# Substitutions in a minibinder against a DinB-like protein

The binder covers a largely helical surface of a DinB-like domain-containing protein from Actinomycetota, where histidines and charged side chains lie beside loops bearing aromatic residues and prolines. All structures and binding effects here are computed, and only experiments could confirm them.

Target sequence: MYDLTRATDVASLATEHAVEYADLLLTDSPKLRQRPAPEVWSPLEYACHMRDVLFVQRERALAARRWDTPEATPMGRDERVEHDGYADQRPSDVGRQLRDAAQLFANVLDRLKDEDWERTLIYSFPQRQERSVRWLALHTLHELRHHLRDMHLQLDS

Starting binder, 65 residues: SVAEVVAEMIEDFRLAAEGDEEALQRLQIRASDATDEEFEAFEDIAEELQKKNPAFYVVSQSLGE

The predicted pose of the binder on its target:
Amino acid sequence: MYDLTRATDVASLATEHAVEYADLLLTDSPKLRQRPAPEVWSPLEYACHMRDVLFVQRERALAARRWDTPEATPMGRDERVEHDGYADQRPSDVGRQLRDAAQLFANVLDRLKDEDWERTLIYSFPQRQERSVRWLALHTLHELRHHLRDMHLQLDS
Amino acid sequence: SVAEVVAEMIEDFRLAAEGDEEALQRLQIRASDATDEEFEAFEDIAEELQKKNPAFYVVSQSLGE
């Protein structure tokens, strides 16, 4: 599936993608806050989501270092959109927060020892499964790339 | 093959856009198991469908946690 040998590249690539998100958030466009349909997130809401994914994944990596195969409980992605007021957040703030979240995640990854990469956690999405820290890092990169395409599609429409 | 995986993912993408929750779950699992080549090829086709019908946006949004 993922090429697990590439996990050590994720720290730099995640930081690079965070800059891309932040740059899109500086676009002077009303589309940043527009949902194309009631249940589809706006570009701003996608960026808030990825900021929070980066914070959650950082904590999951740290937990896997402390505990043997800890549970990674669901992040509550849909609940957060409403409860944290994603639609009301300021794009420039979100961009800064997303870059900081990526740097904090990258710092954890850059400090992992060889044996830490092989530690595991019980991941919940899309189904409950034991995953390595290598997989967690690559999956985070996958999420960043996927939702960046979702944002571009809306902003370029 | 890559082509077979992508065709199956696109079928489930269409079914999920019609409200088929089992197809959505299958697609979510396959997306997490796909190679970068398979997923990128899937995304290229999926984006063309999204341009034509907003129902596909919801499915694409659901492919991540």

The binder's second helix meets the target loop around Pro126, and its third follows target His142, His146, Arg149 and Leu153. Its fourth helix and tail reach target Trp41, Tyr46 and Arg77. Each variant alters the binder, building on the best design so far, and is compared with that design.

## Variant 1: Glu43 to Asp

Changing Glu43 to Asp in the third helix has a neutral predicted effect. The shorter acid keeps the hydrogen bond to target His146 and the salt bridge with target Arg149, which may explain the tolerance. The starting design stays.

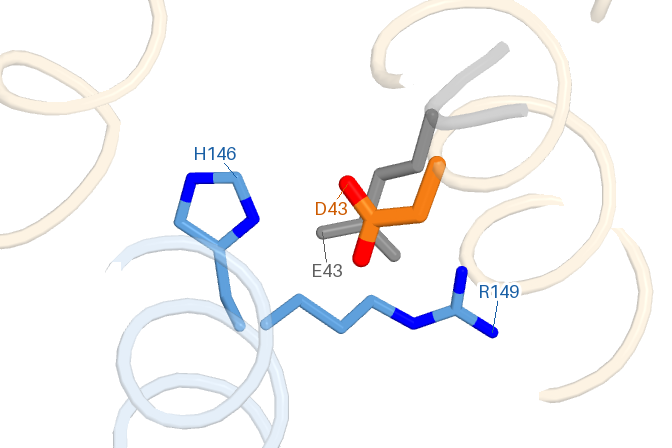
Glu43 to Asp beside target His146 and Arg149, with the old side chain gray, the new one orange and target residues blue. In every panel, a dashed line is a polar contact in that particular model; a bond that most other predictions lack is treated as absent in the text.

## Variant 2: Ser32 to Pro

For Ser32 to Pro in the second helix, the predicted effect is also neutral. Serine rests against target Pro126, whereas proline meets target Tyr2 and makes a backbone hydrogen bond with target Met1. The trade appears even and is not adopted.

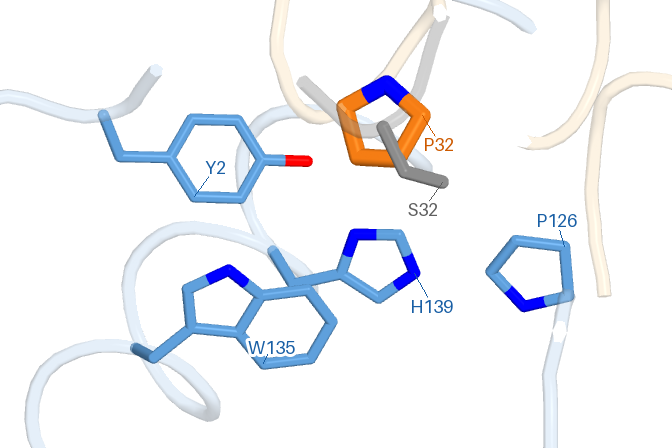
Ser32 to Pro with target Tyr2, Pro126, Trp135 and His139.

## Variant 3: Lys51 to Arg, Gln61 to Val

Together, Lys51 to Arg and Gln61 to Val have a strongly negative predicted effect. Either basic residue at 51 touches target Leu153. In the fourth helix, valine still lies against target Trp41 and Tyr46, but cannot make glutamine's hydrogen bonds to Tyr46 and the target backbone at Glu39 and Trp41. That loss is the likelier cause, although neither substitution is tested alone.

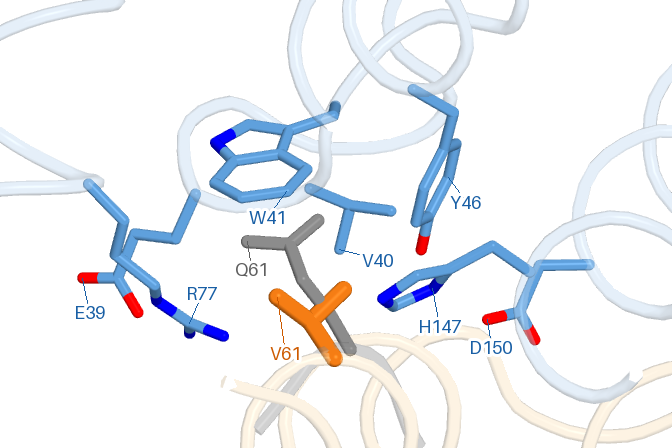
Gln61 to Val among target Glu39, Trp41, Tyr46 and Arg77.

## Variant 4: Ser60 to Leu, Gly64 to Leu

The predicted effect of Ser60 to Leu with Gly64 to Leu is negative. Removing the hydroxyl in the fourth helix costs side-chain hydrogen bonds to target His146 and Asp150. In the tail, Leu64 adds contact with target His142, Glu143 and His146, but covering these polar groups with hydrocarbon may be unfavorable.

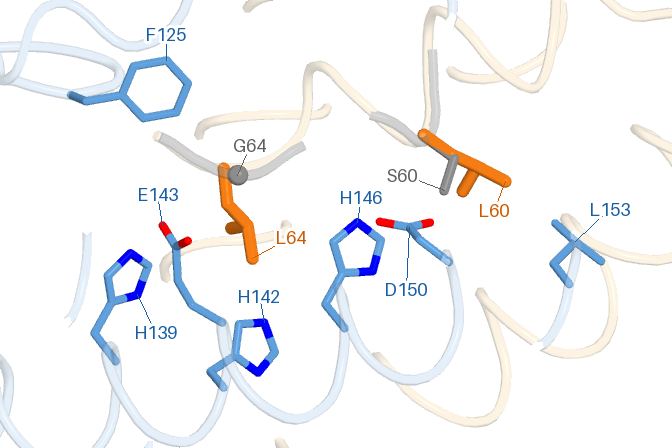
Ser60 to Leu and Gly64 to Leu near target His142, Glu143, His146 and Asp150.

## Variant 5: Glu43 to Tyr

Glu43 to Tyr leaves the prediction essentially unchanged. Tyrosine preserves the hydrogen bond to target His146 but gives up the salt bridge with target Arg149. Binder Glu40 now pairs with that arginine, and binder Asp36 with target Arg145, possibly compensating.

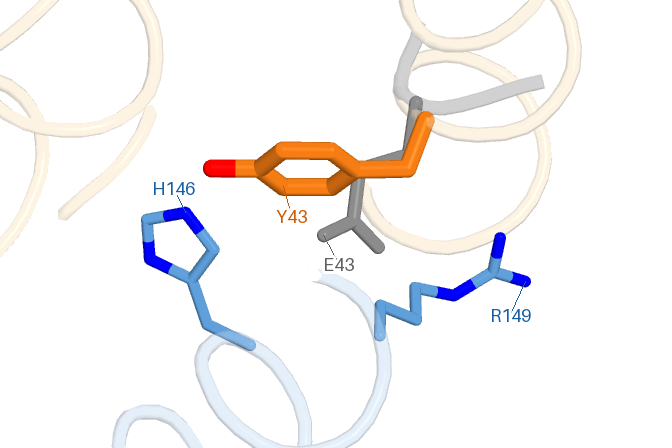
Glu43 to Tyr with target His146 and Arg149.

## Variant 6: Glu43 to Arg, Lys51 to Pro

Combining Glu43 to Arg with Lys51 to Pro gives a neutral predicted effect. Arg43 sits near the like charge of target Arg149, yet still hydrogen-bonds to target His146 and gains a salt bridge with target Asp150. Pro51 loses lysine's contact with target Leu153. Gains and losses may cancel.

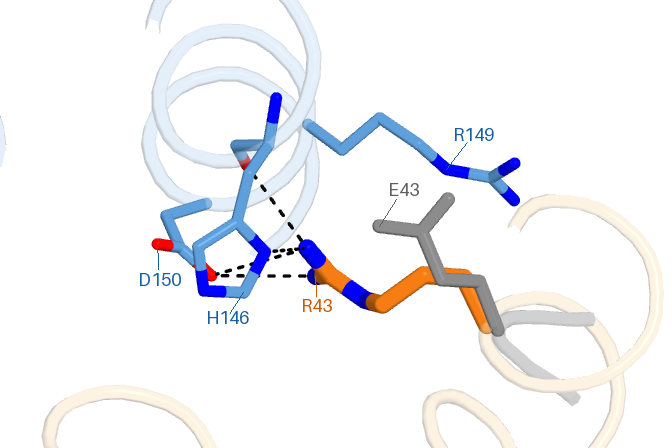
Glu43 to Arg with target His146, Arg149 and Asp150.

## Variant 7: Phe39 to Tyr, Glu47 to Trp

A negative predicted effect follows from Phe39 to Tyr and Glu47 to Trp, both in the third helix. Tyr39 replaces packing against target His146 with a hydrogen bond. Trp47 leans on target Leu153 and forfeits the salt bridge with target Arg149. Either exchange could be responsible.

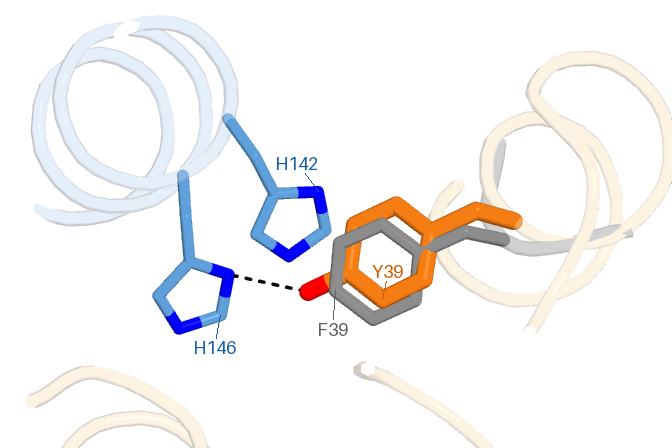
Phe39 to Tyr beside target His142 and His146.

## Variant 8: Leu63 to Asn, Glu65 to Ile

With Leu63 to Asn and Glu65 to Ile, the predicted effect is strongly negative. Residue 63 shifts from target His146 to Phe125. The terminal glutamate has a salt bridge with target Arg60 and hydrogen bonds to target His49, Tyr123 and Glu143, whereas isoleucine only grazes the surface. Binder Gly64 also loses its bond to target Arg77. The pair seems to loosen the tail.

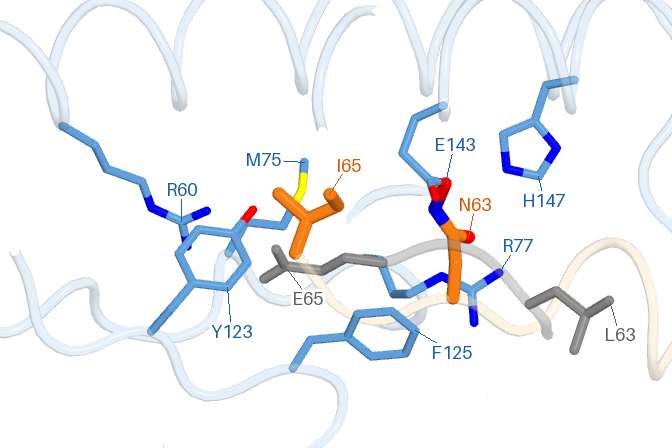
Leu63 to Asn and Glu65 to Ile among target Arg60, Arg77, Tyr123, Phe125 and Glu143.

## Variant 9: Glu43 to Asp, Gln50 to Tyr

Pairing Glu43 to Asp with Gln50 to Tyr has a negative predicted effect. Tyr50, in the third helix, stays against target Leu153 and adds a hydrogen bond to target Asp150, while Asp43 here lacks the salt bridge with target Arg149. Since Asp43 alone is neutral, the tyrosine or the combination is probably at fault.

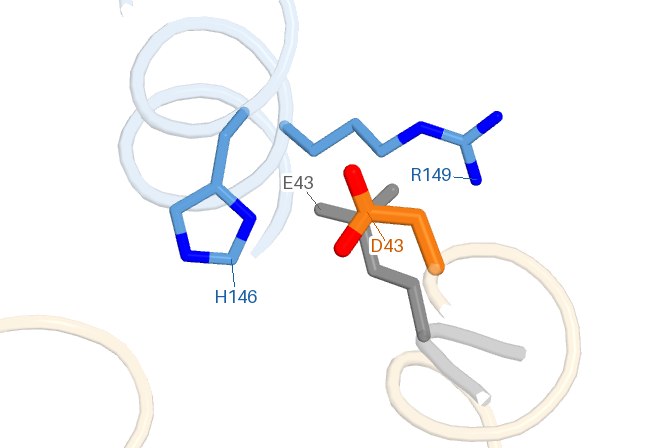
Glu43 to Asp with target His146 and Arg149.

## Variant 10: Gln28 to Lys, Ser32 to Ala

The prediction hardly moves for Gln28 to Lys with Ser32 to Ala. Lys28 keeps glutamine's contacts with target Phe125 and Pro126. Ala32 still touches that proline and adds a backbone hydrogen bond to target Tyr2. These contacts apparently do not require the original polar groups.

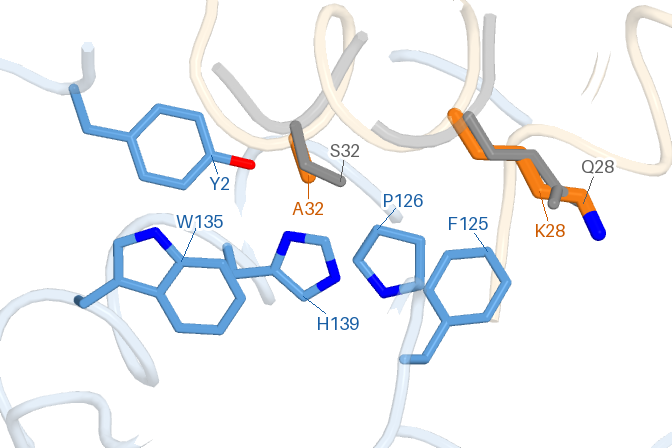
Gln28 to Lys and Ser32 to Ala near target Tyr2, Phe125 and Pro126.

## Variant 11: Glu40 to Ser, Leu63 to Gly

Glu40 to Ser plus Leu63 to Gly has a strongly negative predicted effect. Beforehand, Glu40 only brushes target Arg149, and Leu63 rests on target His146. The variant cannot be placed reliably, so its contacts are unknown. Glycine may remove packing and destabilize the fourth helix. The starting design remains the best design so far.

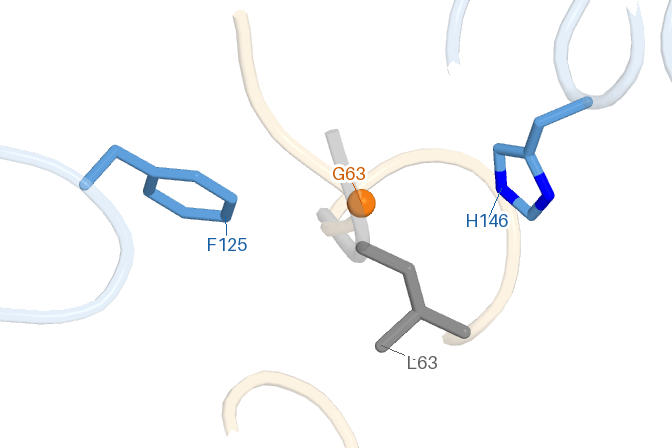
Leu63 to Gly with target Phe125 and His146.

## Variant 12: Pro54 to Val, Tyr57 to Arg

For Pro54 to Val with Tyr57 to Arg, both in the fourth helix, the predicted effect is positive. Proline scarcely reaches target Val40, while valine settles against target Ala37. Arginine keeps tyrosine's contacts with target Val40 and Leu153 but drops target Pro36 and Gln154. The contacts do not clearly explain the gain, and both substitutions are carried forward.

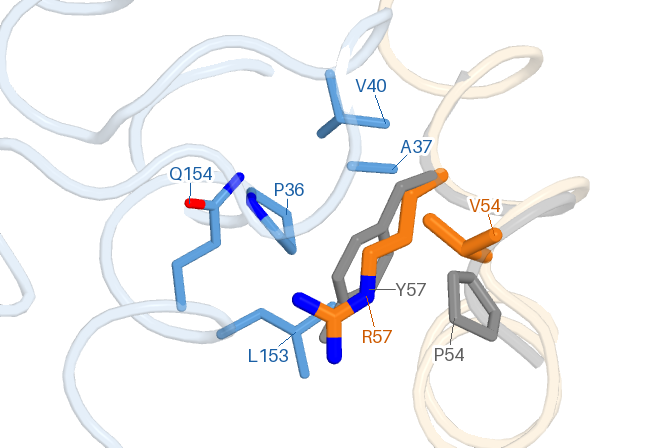
Pro54 to Val and Tyr57 to Arg with target Pro36, Ala37, Val40, Leu153 and Gln154.

## Variant 13: Glu47 to Arg

On this new background, Glu47 to Arg has a neutral predicted effect. Binder positions 47 and 40 lose their salt bridges with target Arg149, but binder Glu43 regains one, and binder Asp36 pairs with target Arg145. Neighboring acids seem able to cover for each other. Glu47 stays.

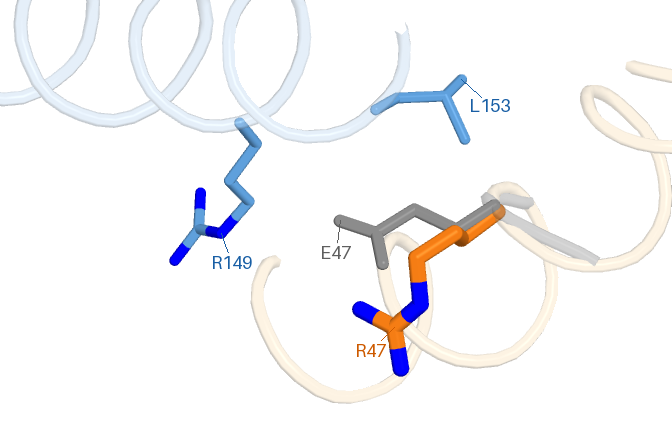
Glu47 to Arg beside target Arg149 and Leu153.

## Variant 14: Ala31 to Tyr

Changing Ala31 to Tyr in the second helix has a positive predicted effect. Alanine makes only glancing contact with target Tyr2 and His142, whereas tyrosine is long enough to hydrogen-bond to target His146. Binder Ser32 also gains bonds to target Arg131 and Trp135. These additions plausibly outweigh some lost packing at target Phe125 and Pro126. Tyr31 joins the best design so far.

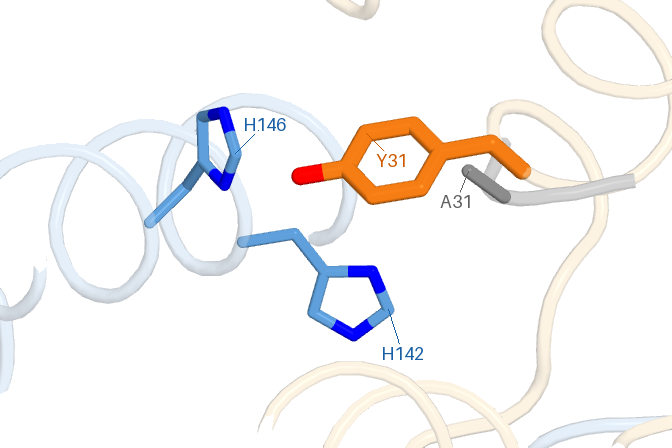
Ala31 to Tyr with target His142 and His146.

## Variant 15: Glu43 to Asp, Ser60 to Asn

The predicted effect is negative for Glu43 to Asp with Ser60 to Asn. Asp43 gains a salt bridge with target Arg149, and Asn60 adds hydrogen bonds to target His146 and Asp150. Binder Glu40 loses its pairing with target Arg145, but overall the contacts do not explain the decline.

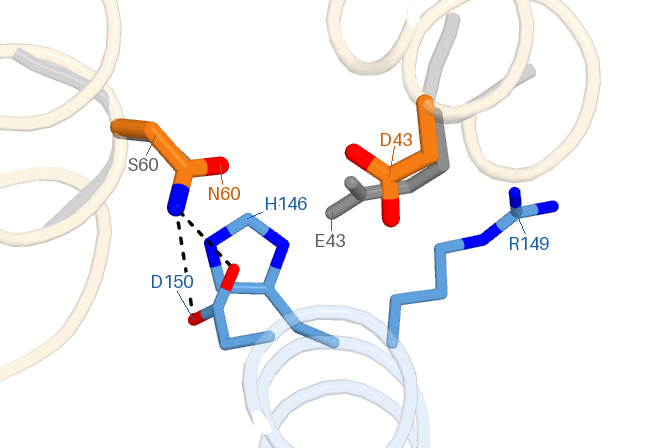
Glu43 to Asp and Ser60 to Asn near target His146, Arg149 and Asp150.

## Variant 16: Phe39 to Ile, Asp44 to Asn

Phe39 to Ile with Asp44 to Asn yields a negative predicted effect. Isoleucine touches target Tyr2 and His142 but lacks the ring's contacts with target Arg145 and His146. Asn44 reduces a salt bridge with target Arg149 to a hydrogen bond, and binder Tyr31 loses its bond to target His146. Any of these losses could contribute.

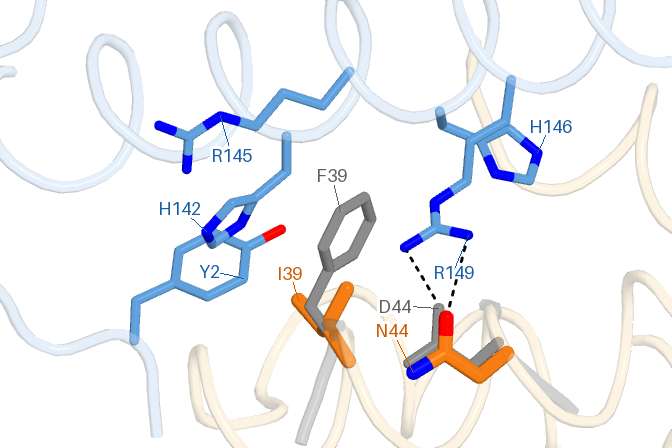
Phe39 to Ile and Asp44 to Asn among target Tyr2, His142, Arg145, His146 and Arg149.

## The resulting design and what the target favors

The overall best is variant 14, carrying Ala31 to Tyr, Pro54 to Val and Tyr57 to Arg. Relative to the start, their combined predicted effect is strongly positive.

Final sequence: SVAEVVAEMIEDFRLAAEGDEEALQRLQIRYSDATDEEFEAFEDIAEELQKKNVAFRVVSQSLGE

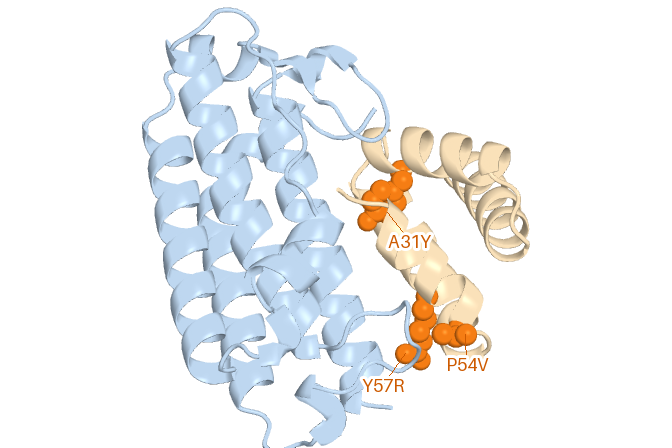
The final complex, with the target pale blue, the binder pale orange and side chains that differ from the start as orange spheres.

The predictions favor a binder that surrounds target His146, with a hydrogen-bonding tyrosine at 31, phenylalanine at 39 and a hydrogen-bonding side chain at 43, where charge is flexible. They favor several third-helix acids facing target Arg145 and Arg149, although Glu43 and Glu47 can each be replaced. Val54 and Arg57 are favored as a pair, while binder positions 28 and 32 tolerate the changes tried.

Near the binder's end, the predictions favor keeping the polar networks of Gln61 and Glu65, small residues at 60 and 64, and leucine at 63. They argue against branched hydrophobic residues at 60, 61, 64 and 65, glycine or asparagine at 63, and bulky aromatics at 47 and 50. These cautions, like the preference for Phe39, come from paired substitutions, so each position's share remains an inference.